# Tuning a minibinder against a YtkA-like protein

The target was a YtkA-like domain-containing protein from Campylobacterales.

Target sequence: MKSKFILVAMLLASLSFGAAWEQSASVQNIKAAVSSNKPLVVGRNELVVTLKQQNKPIENAVVEVKAFMPAMPGMPAMESRGKAVRQGHGSYKTTVSLDMRGTWQLHIFVTTKEGKKYRLKTSATI

Starting minibinder: DPMGEPPSEEVVREAIELLERMIRESEELRAVARLSLEVVKMGVEDGALKRAFVDLLKHLLREHKKYKKRHPEFYDKLVRIYEKAKQ

Structure prediction before any mutation:
């Protein structure tokens, strides 16, 4: 009895286990989930972008993520770009550098196999 | 990637000390040096890595360039700190 309950709890935990960090964005009928299996840190961060259009995975897109901190008086704008590698099932993996603490804009550039271009926006605060 | 590491503590200290000296010793530089110092301290407090710190110093050189002729010693020291930061 107890071992079955532990196994079920571990299965439920694994089904409920999401990313350590996740944000979503949408534009028109395109939805993106941007996630990491680790908490975000100052430095390099590996991100997975999962893309859907009308609830169907977007396959074979070209995906790039830009992390951007806008300029402020006395401080320059900062950015890091990562081209993503296709993982299948609408998922795309990349790395961006977040080189100081603060709120970074995340811009997700998507070019579909049909050549249509989309930009989605979200943020990461670290 | 060496630019993804923290900046040298010595370089950070040298930058702060130079800016503080500018504030103490030059009425003409005081306003720009106070802003520069605030930016450097903010970057340190926010954990700026070497790449970000080098970018901050490059920006400071641009802001201080118009004072180079009348304050060459301060400007030359800022250049030297920037070059150290890139190492």
């Amino acid at each position: 009895m107890k071992s079955k309950f532990i196994l079920v709890a571990m299965l439920l935990a694994s089904l409920s286990f999401g990313a350590a960090w996740e944000q979503s964005a949408s534009v028109q009928n395109i939805k993106a989930a941007v996630s990491s299996n680790k908490p975000l840190v100052v430095g390099r961060n590996e991100l997975v972008v999962t893309l859907k259009q009308q609830n169907k995975p977007i396959e074979n897109a070209v995906v790039e993520v830009k992390a951007f901190m806008p300029a402020m008086p006395g401080m320059p704008a900062m950015e890091s770009r990562g081209k993503a590698v296709r993982q299948g099932h609408g998922s795309y993996k990349t790395t961006v550098s977040l080189d100081m603490r603060g709120t970074w804009q995340l811009h997700i550039f998507v070019t579909t196999k049909e050549g249509k271009k989309y930009r989605l926006k979200t943020s990461a605060t670290i | 990637d060496p630019m993804g590491e923290p900046p040298s503590e010595e370089v950070v200290r040298e930058a702060i000390e130079l800016l503080e000296r500018m504030i103490r010793e030059s009425e003409e530089l005081r306003a720009v040096a106070r802003l520069s110092l605030e930016v450097v301290k903010m970057g340190v407090e926010d954990g700026a890595l070497k790449r970000a710190f080098v970018d901050l110093l490059k920006h400071l050189l641009r802001e201080h360039k118009k004072y180079k002729k009348r304050h060459p010693e301060f400007y030359d020291k800022l250049v030297r700190i920037y070059e150290k930061a890139k190492q």

Every structure and binding outcome described here is a computational prediction, and none was measured in an assay.

## The helices and their connecting loop

The first step was Leu56→Trp, in the binder's third helix, where leucine rested against the target's Met75, Pro76 and Met78. Computed binding went down sharply, and the starting design remained the incumbent, the best so far. The variant could not be placed reliably on the target, perhaps because the indole ring was too big for the space leucine had filled.

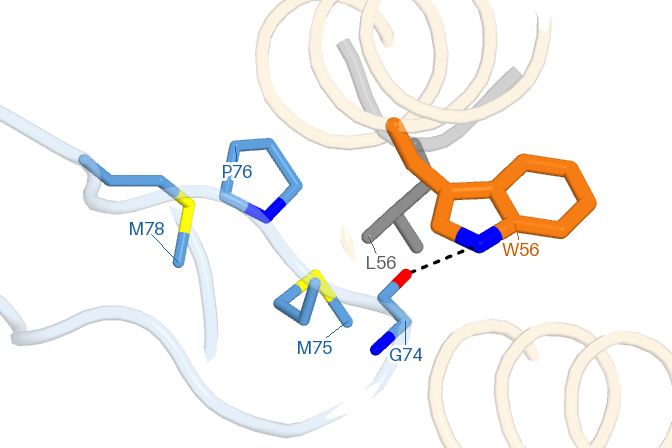
Leu56→Trp beside target Met75, Pro76 and Met78, with the old side chain in gray, the new one in orange and target residues in blue. Throughout, dashed lines are the polar contacts of just the one model drawn; some don't hold up in repeat predictions, and the text doesn't count them.

Asp46→Ala changed a second-helix residue that touched target Met100 and Arg101 and shared a backbone hydrogen bond with the latter. The predicted gain was large, and this variant became the incumbent. Alanine kept the same contacts, so they do not explain the gain. Possibly a carboxylate was costly to bury beside Met100, or alanine steadied the helix.

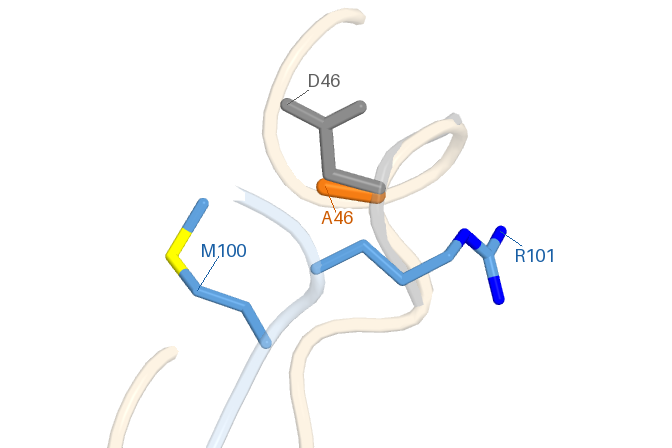
Asp46→Ala next to target Met100 and Arg101.

Next came Met42→Glu/Leu56→Phe. Both original residues leaned on target Met75, with the leucine also reaching Pro76 and Met78. The modelled interface deteriorated badly, leaving no dependable binding geometry. A charge beside methionine or an oversized ring could have been responsible, but the pair did not separate these effects.

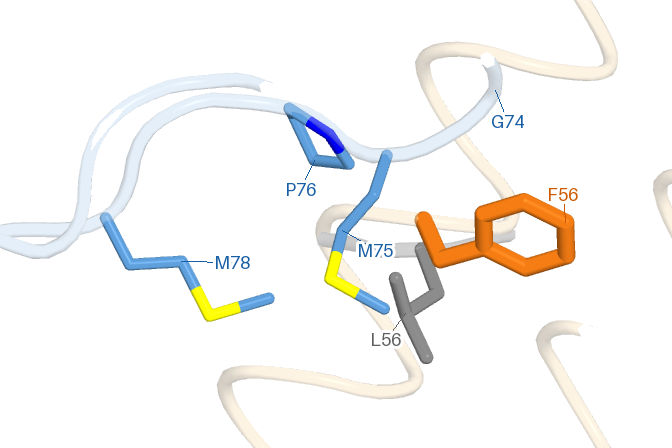
Leu56→Phe, overlaid on the earlier design's pose, near target Met75, Pro76 and Met78.

In the loop between these helices, Leu49→Lys replaced a residue that lay against target Val42 and Asp99 and was hydrogen-bonded to Asp99 through the backbone. The result was a large predicted loss, with no clear placement on the target. Despite the nearby acid, this position probably needed a nonpolar partner for the valine.

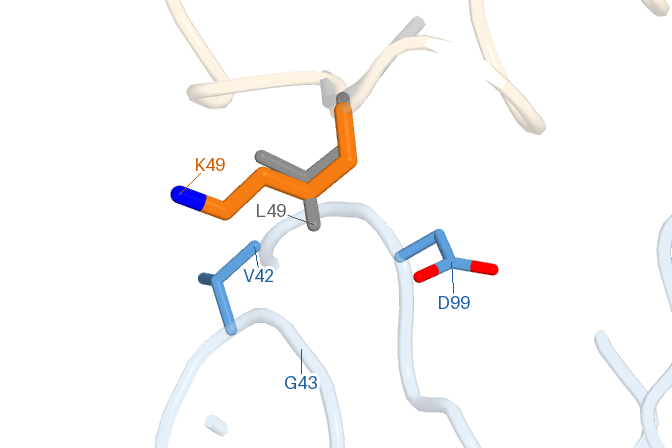
Leu49→Lys with target Val42, Gly43 and Asp99.

Leu49→Glu/Ala52→Gly altered that leucine again, along with a third-helix alanine touching target Met78 and Asp99. Computed binding fell steeply, and the bound arrangement was uncertain. That fit the idea that position 49 disfavors charge, although glycine may also have loosened the helix.

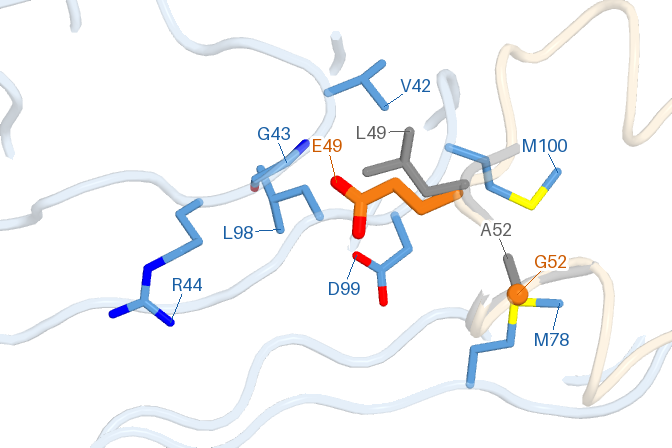
Leu49→Glu/Ala52→Gly, overlaid on the earlier design's pose, near target Val42, Met78 and Asp99.

Farther along the third helix, His64→Phe changed a residue with no lasting contact with the target. This substitution was expected to hurt considerably. Phenylalanine made no lasting contact either, so the interface offered no explanation.

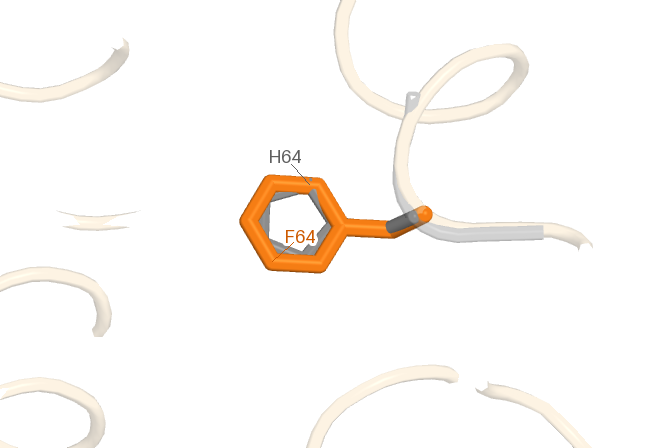
His64→Phe, with no target residue near enough to be drawn.

## Around target Met75 and Arg101

Val39→Phe enlarged a second-helix residue that sat against target Gly74 and Met75. The modelled interface deteriorated markedly. The ring met target Pro73 and Gly74 but not Met75, while binder Leu56 lost touch with Pro76 and Met78. The extra bulk seems to have shifted the binder along this target loop.

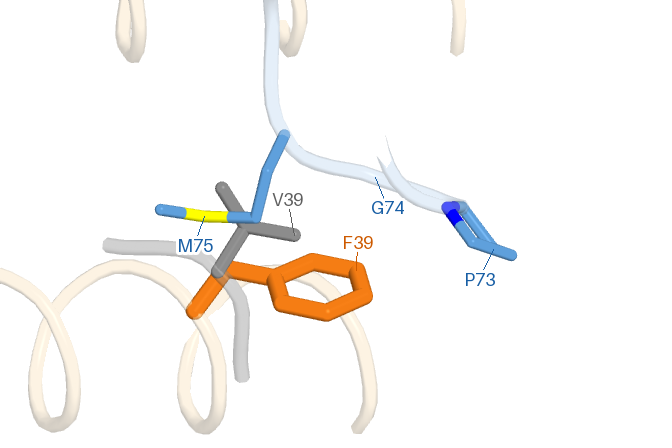
Val39→Phe against target Pro73, Gly74 and Met75.

The following step was Ala46→Arg/Leu56→Ile. The alanine adjoined target Met100 and Arg101, and the leucine covered Met75, Pro76 and Met78. Computed binding went up, and both substitutions were carried forward. Arginine preserved alanine's contacts, including the backbone hydrogen bond, while isoleucine touched Met75 and Met78 but not Pro76. Arginine's long aliphatic stem may have suited Met100, but neither substitution could be credited alone.

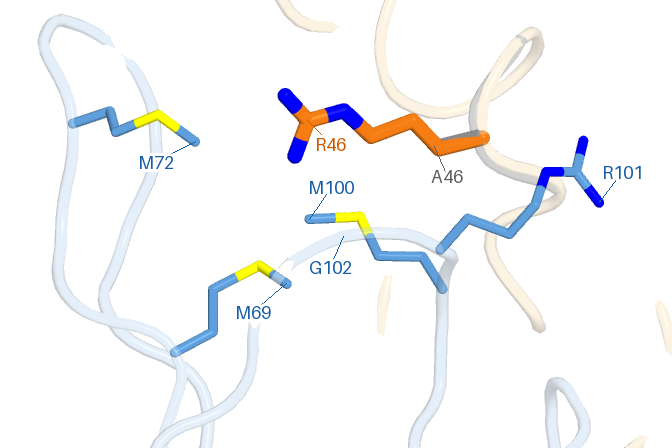
Ala46→Arg among target Met69, Met72, Met100, Arg101 and Gly102.

Val39→Leu made a smaller change to the valine facing target Gly74 and Met75. It brought a large predicted loss. Leucine kept both partners and binder His59 gained a hydrogen bond to the Gly74 backbone, but binder Leu35 came away from Gly74. Glycine lets a helix approach very closely, so even one added carbon may have disturbed the fit.

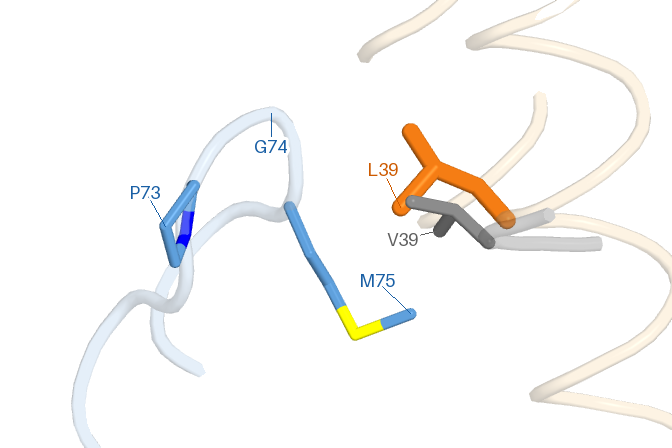
Val39→Leu against target Pro73, Gly74 and Met75.

Arg46→Leu/Asp55→Leu replaced the arginine beside target Met100 and Arg101 and a third-helix aspartate that only grazed Pro76 and Met78. Computed binding was essentially unchanged, and the incumbent stayed. In the binder, Leu46 kept arginine's contacts, Leu55 reached target Met78 and Ile56 reached Pro76. However, binder Leu35 and His59 parted from target Gly74 and Met75, respectively, so gains and losses may have cancelled.

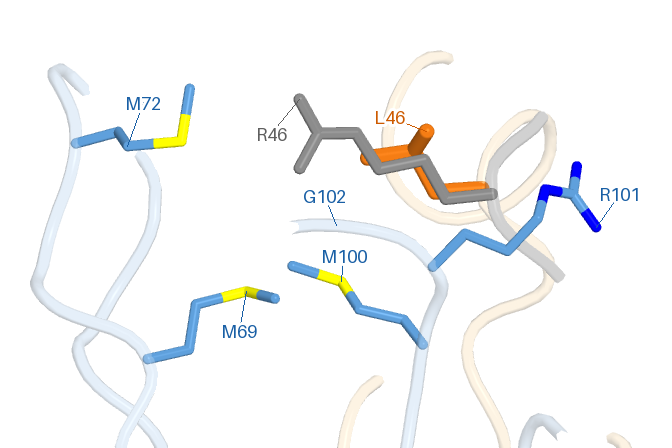
Arg46→Leu among target Met69, Met72, Met100, Arg101 and Gly102.

## Around target Asp99 and Met100

Arg51→Glu reversed the charge of a third-helix residue that lay against target Asp99 and formed a salt bridge with it. Computed binding dropped far below the incumbent's. The two acids now sat close together, probably turning attraction into repulsion. Binder His59 also traded its contact with target Met75 for a hydrogen bond to the Gly74 backbone.

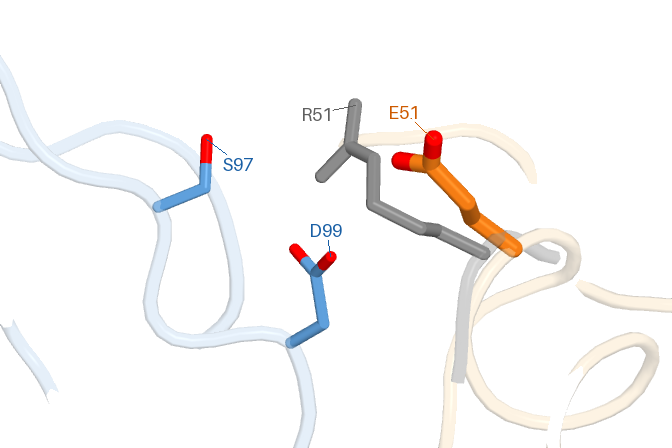
Arg51→Glu near target Ser97 and Asp99.

One position along, Ala52→Asn replaced the methyl group nestled against target Met78 and Asp99. The predicted loss was severe, and no convincing complex emerged. The site may have had too little room for a larger, polar side chain.

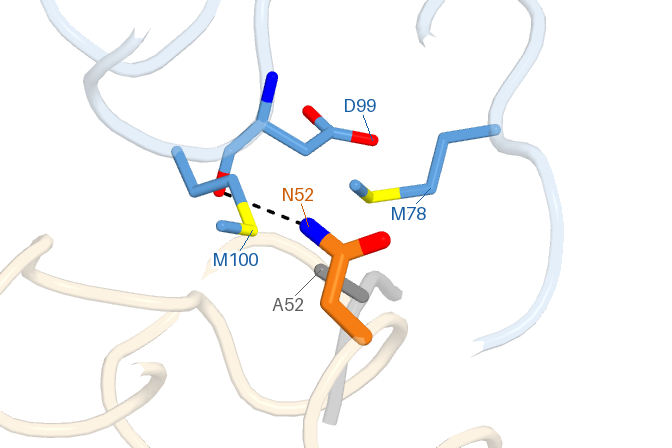
Ala52→Asn beside target Met78, Asp99 and Met100.

Gly43→Tyr added a side chain at a second-helix position that had no persistent contact with the target. The modelled interface improved, making this the new incumbent. Tyrosine touched both target Met75 and Met100, and aromatic rings often pair well with methionine's polarizable sulfur. That likely outweighed the loss of packing by binder Ala52 against target Met78 and Asp99, and by binder Arg51 against Asp99, though the salt bridge survived.

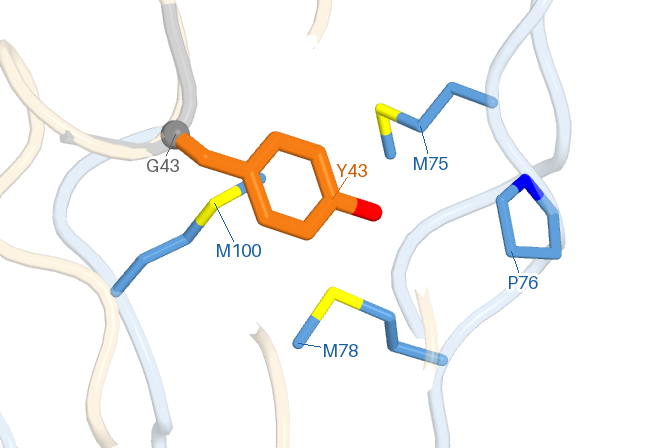
Gly43→Tyr with target Met75, Pro76, Met78 and Met100.

## The salt bridge and the target's Pro73–Pro76 loop

Val39→Phe/Arg51→Gln changed the valine on target Gly74 and Met75 together with the arginine, which now hydrogen-bonded to target Ser97 as well as pairing with Asp99. The combination was expected to hurt greatly, and the binder found no well-defined position. Crowding at the loop and loss of the charge pair could both have contributed.

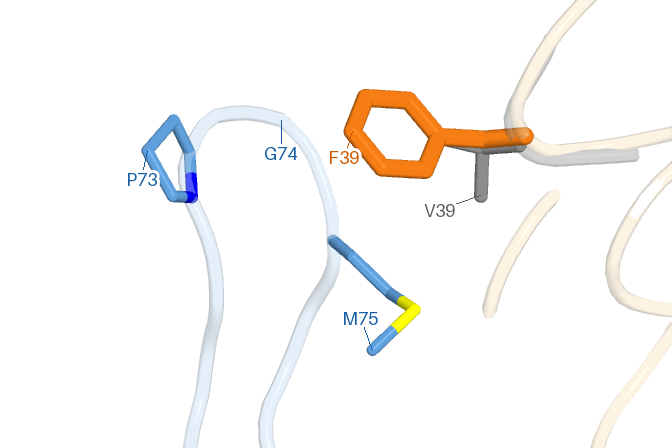
Val39→Phe near target Pro73, Gly74 and Met75.

Arg51→Gln was then tried alone, replacing the same partner of target Ser97 and Asp99. Computed binding again went down heavily. Glutamine held no stable contact with the target, and a new backbone hydrogen bond between binder Pro2 and target Arg44 did not compensate. With both neutral and acidic replacements faring poorly, arginine's charge and reach appeared to matter.

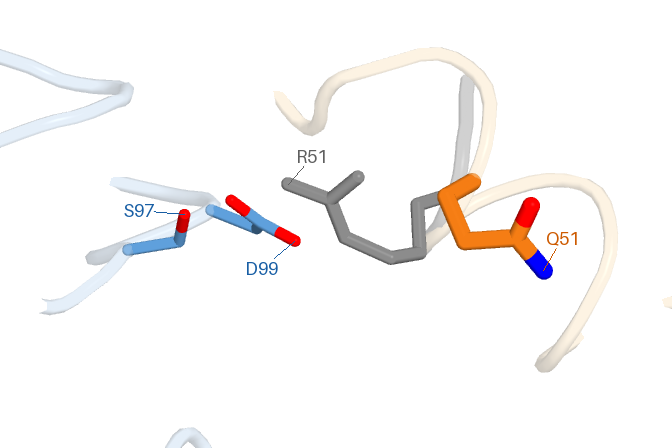
Arg51→Gln near target Ser97 and Asp99.

His59→Asp swapped out a third-helix ring that rested on target Pro76. The modelled interface deteriorated substantially, and the incumbent was retained. Aspartate still touched Pro76, but binder Leu35 lost target Pro73 and Gly74, and binder Val39 lost Met75. A short, charged side chain probably sat poorly on this nonpolar loop and unsettled the packing nearby.

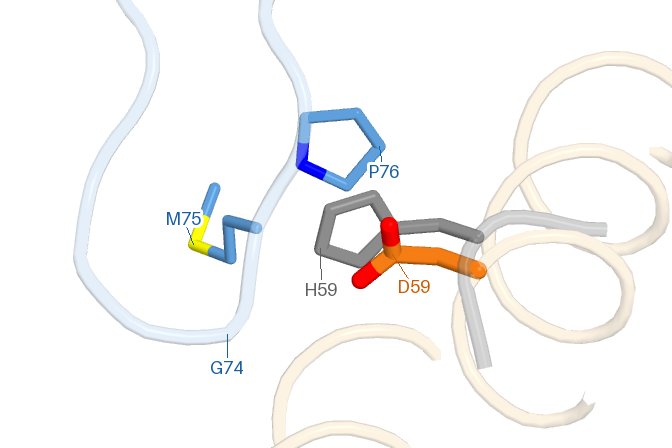
His59→Asp beside target Gly74, Met75 and Pro76.

## The interface as a whole

The best design carried Gly43→Tyr/Asp46→Arg/Leu56→Ile. It showed a large predicted gain over the start, with a confidently modelled interface.

Final minibinder: DPMGEPPSEEVVREAIELLERMIRESEELRAVARLSLEVVKMYVERGALKRAFVDILKHLLREHKKYKKRHPEFYDKLVRIYEKAKQ

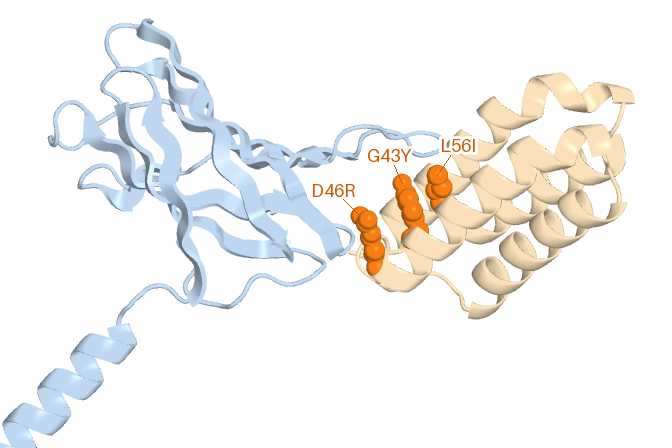
The final complex, with the target in pale blue, the binder in pale orange and side chains that differ from the start as orange spheres.

The predictions favored a close, mostly nonpolar fit around the target's Pro73–Pro76 loop. In the final model, binder Leu35 covered Pro73 and Gly74, Val39 and Met42 met Met75, and Ile56 and His59 rested on Pro76. Position 39 did best with compact valine, 56 with an aliphatic side chain and 59 with histidine rather than aspartate. Position 43 had room for a tyrosine spanning target Met75 and Met100.

Along the target's Ser97–Arg101 stretch, the favored design made backbone hydrogen bonds from binder positions 45, 46 and 49. It kept leucine at 49 against target Val42, a small alanine at 52, and arginine at 51 to pair with target Asp99. Position 46 did much better with alanine than aspartate, and accepted arginine or leucine in paired substitutions.

The predictions argued against extra bulk at binder position 39, large rings at 56, charge at 49, asparagine at 52 and losing Arg51. They also favored keeping His64 over phenylalanine, a reminder that a residue can matter without steadily touching the target.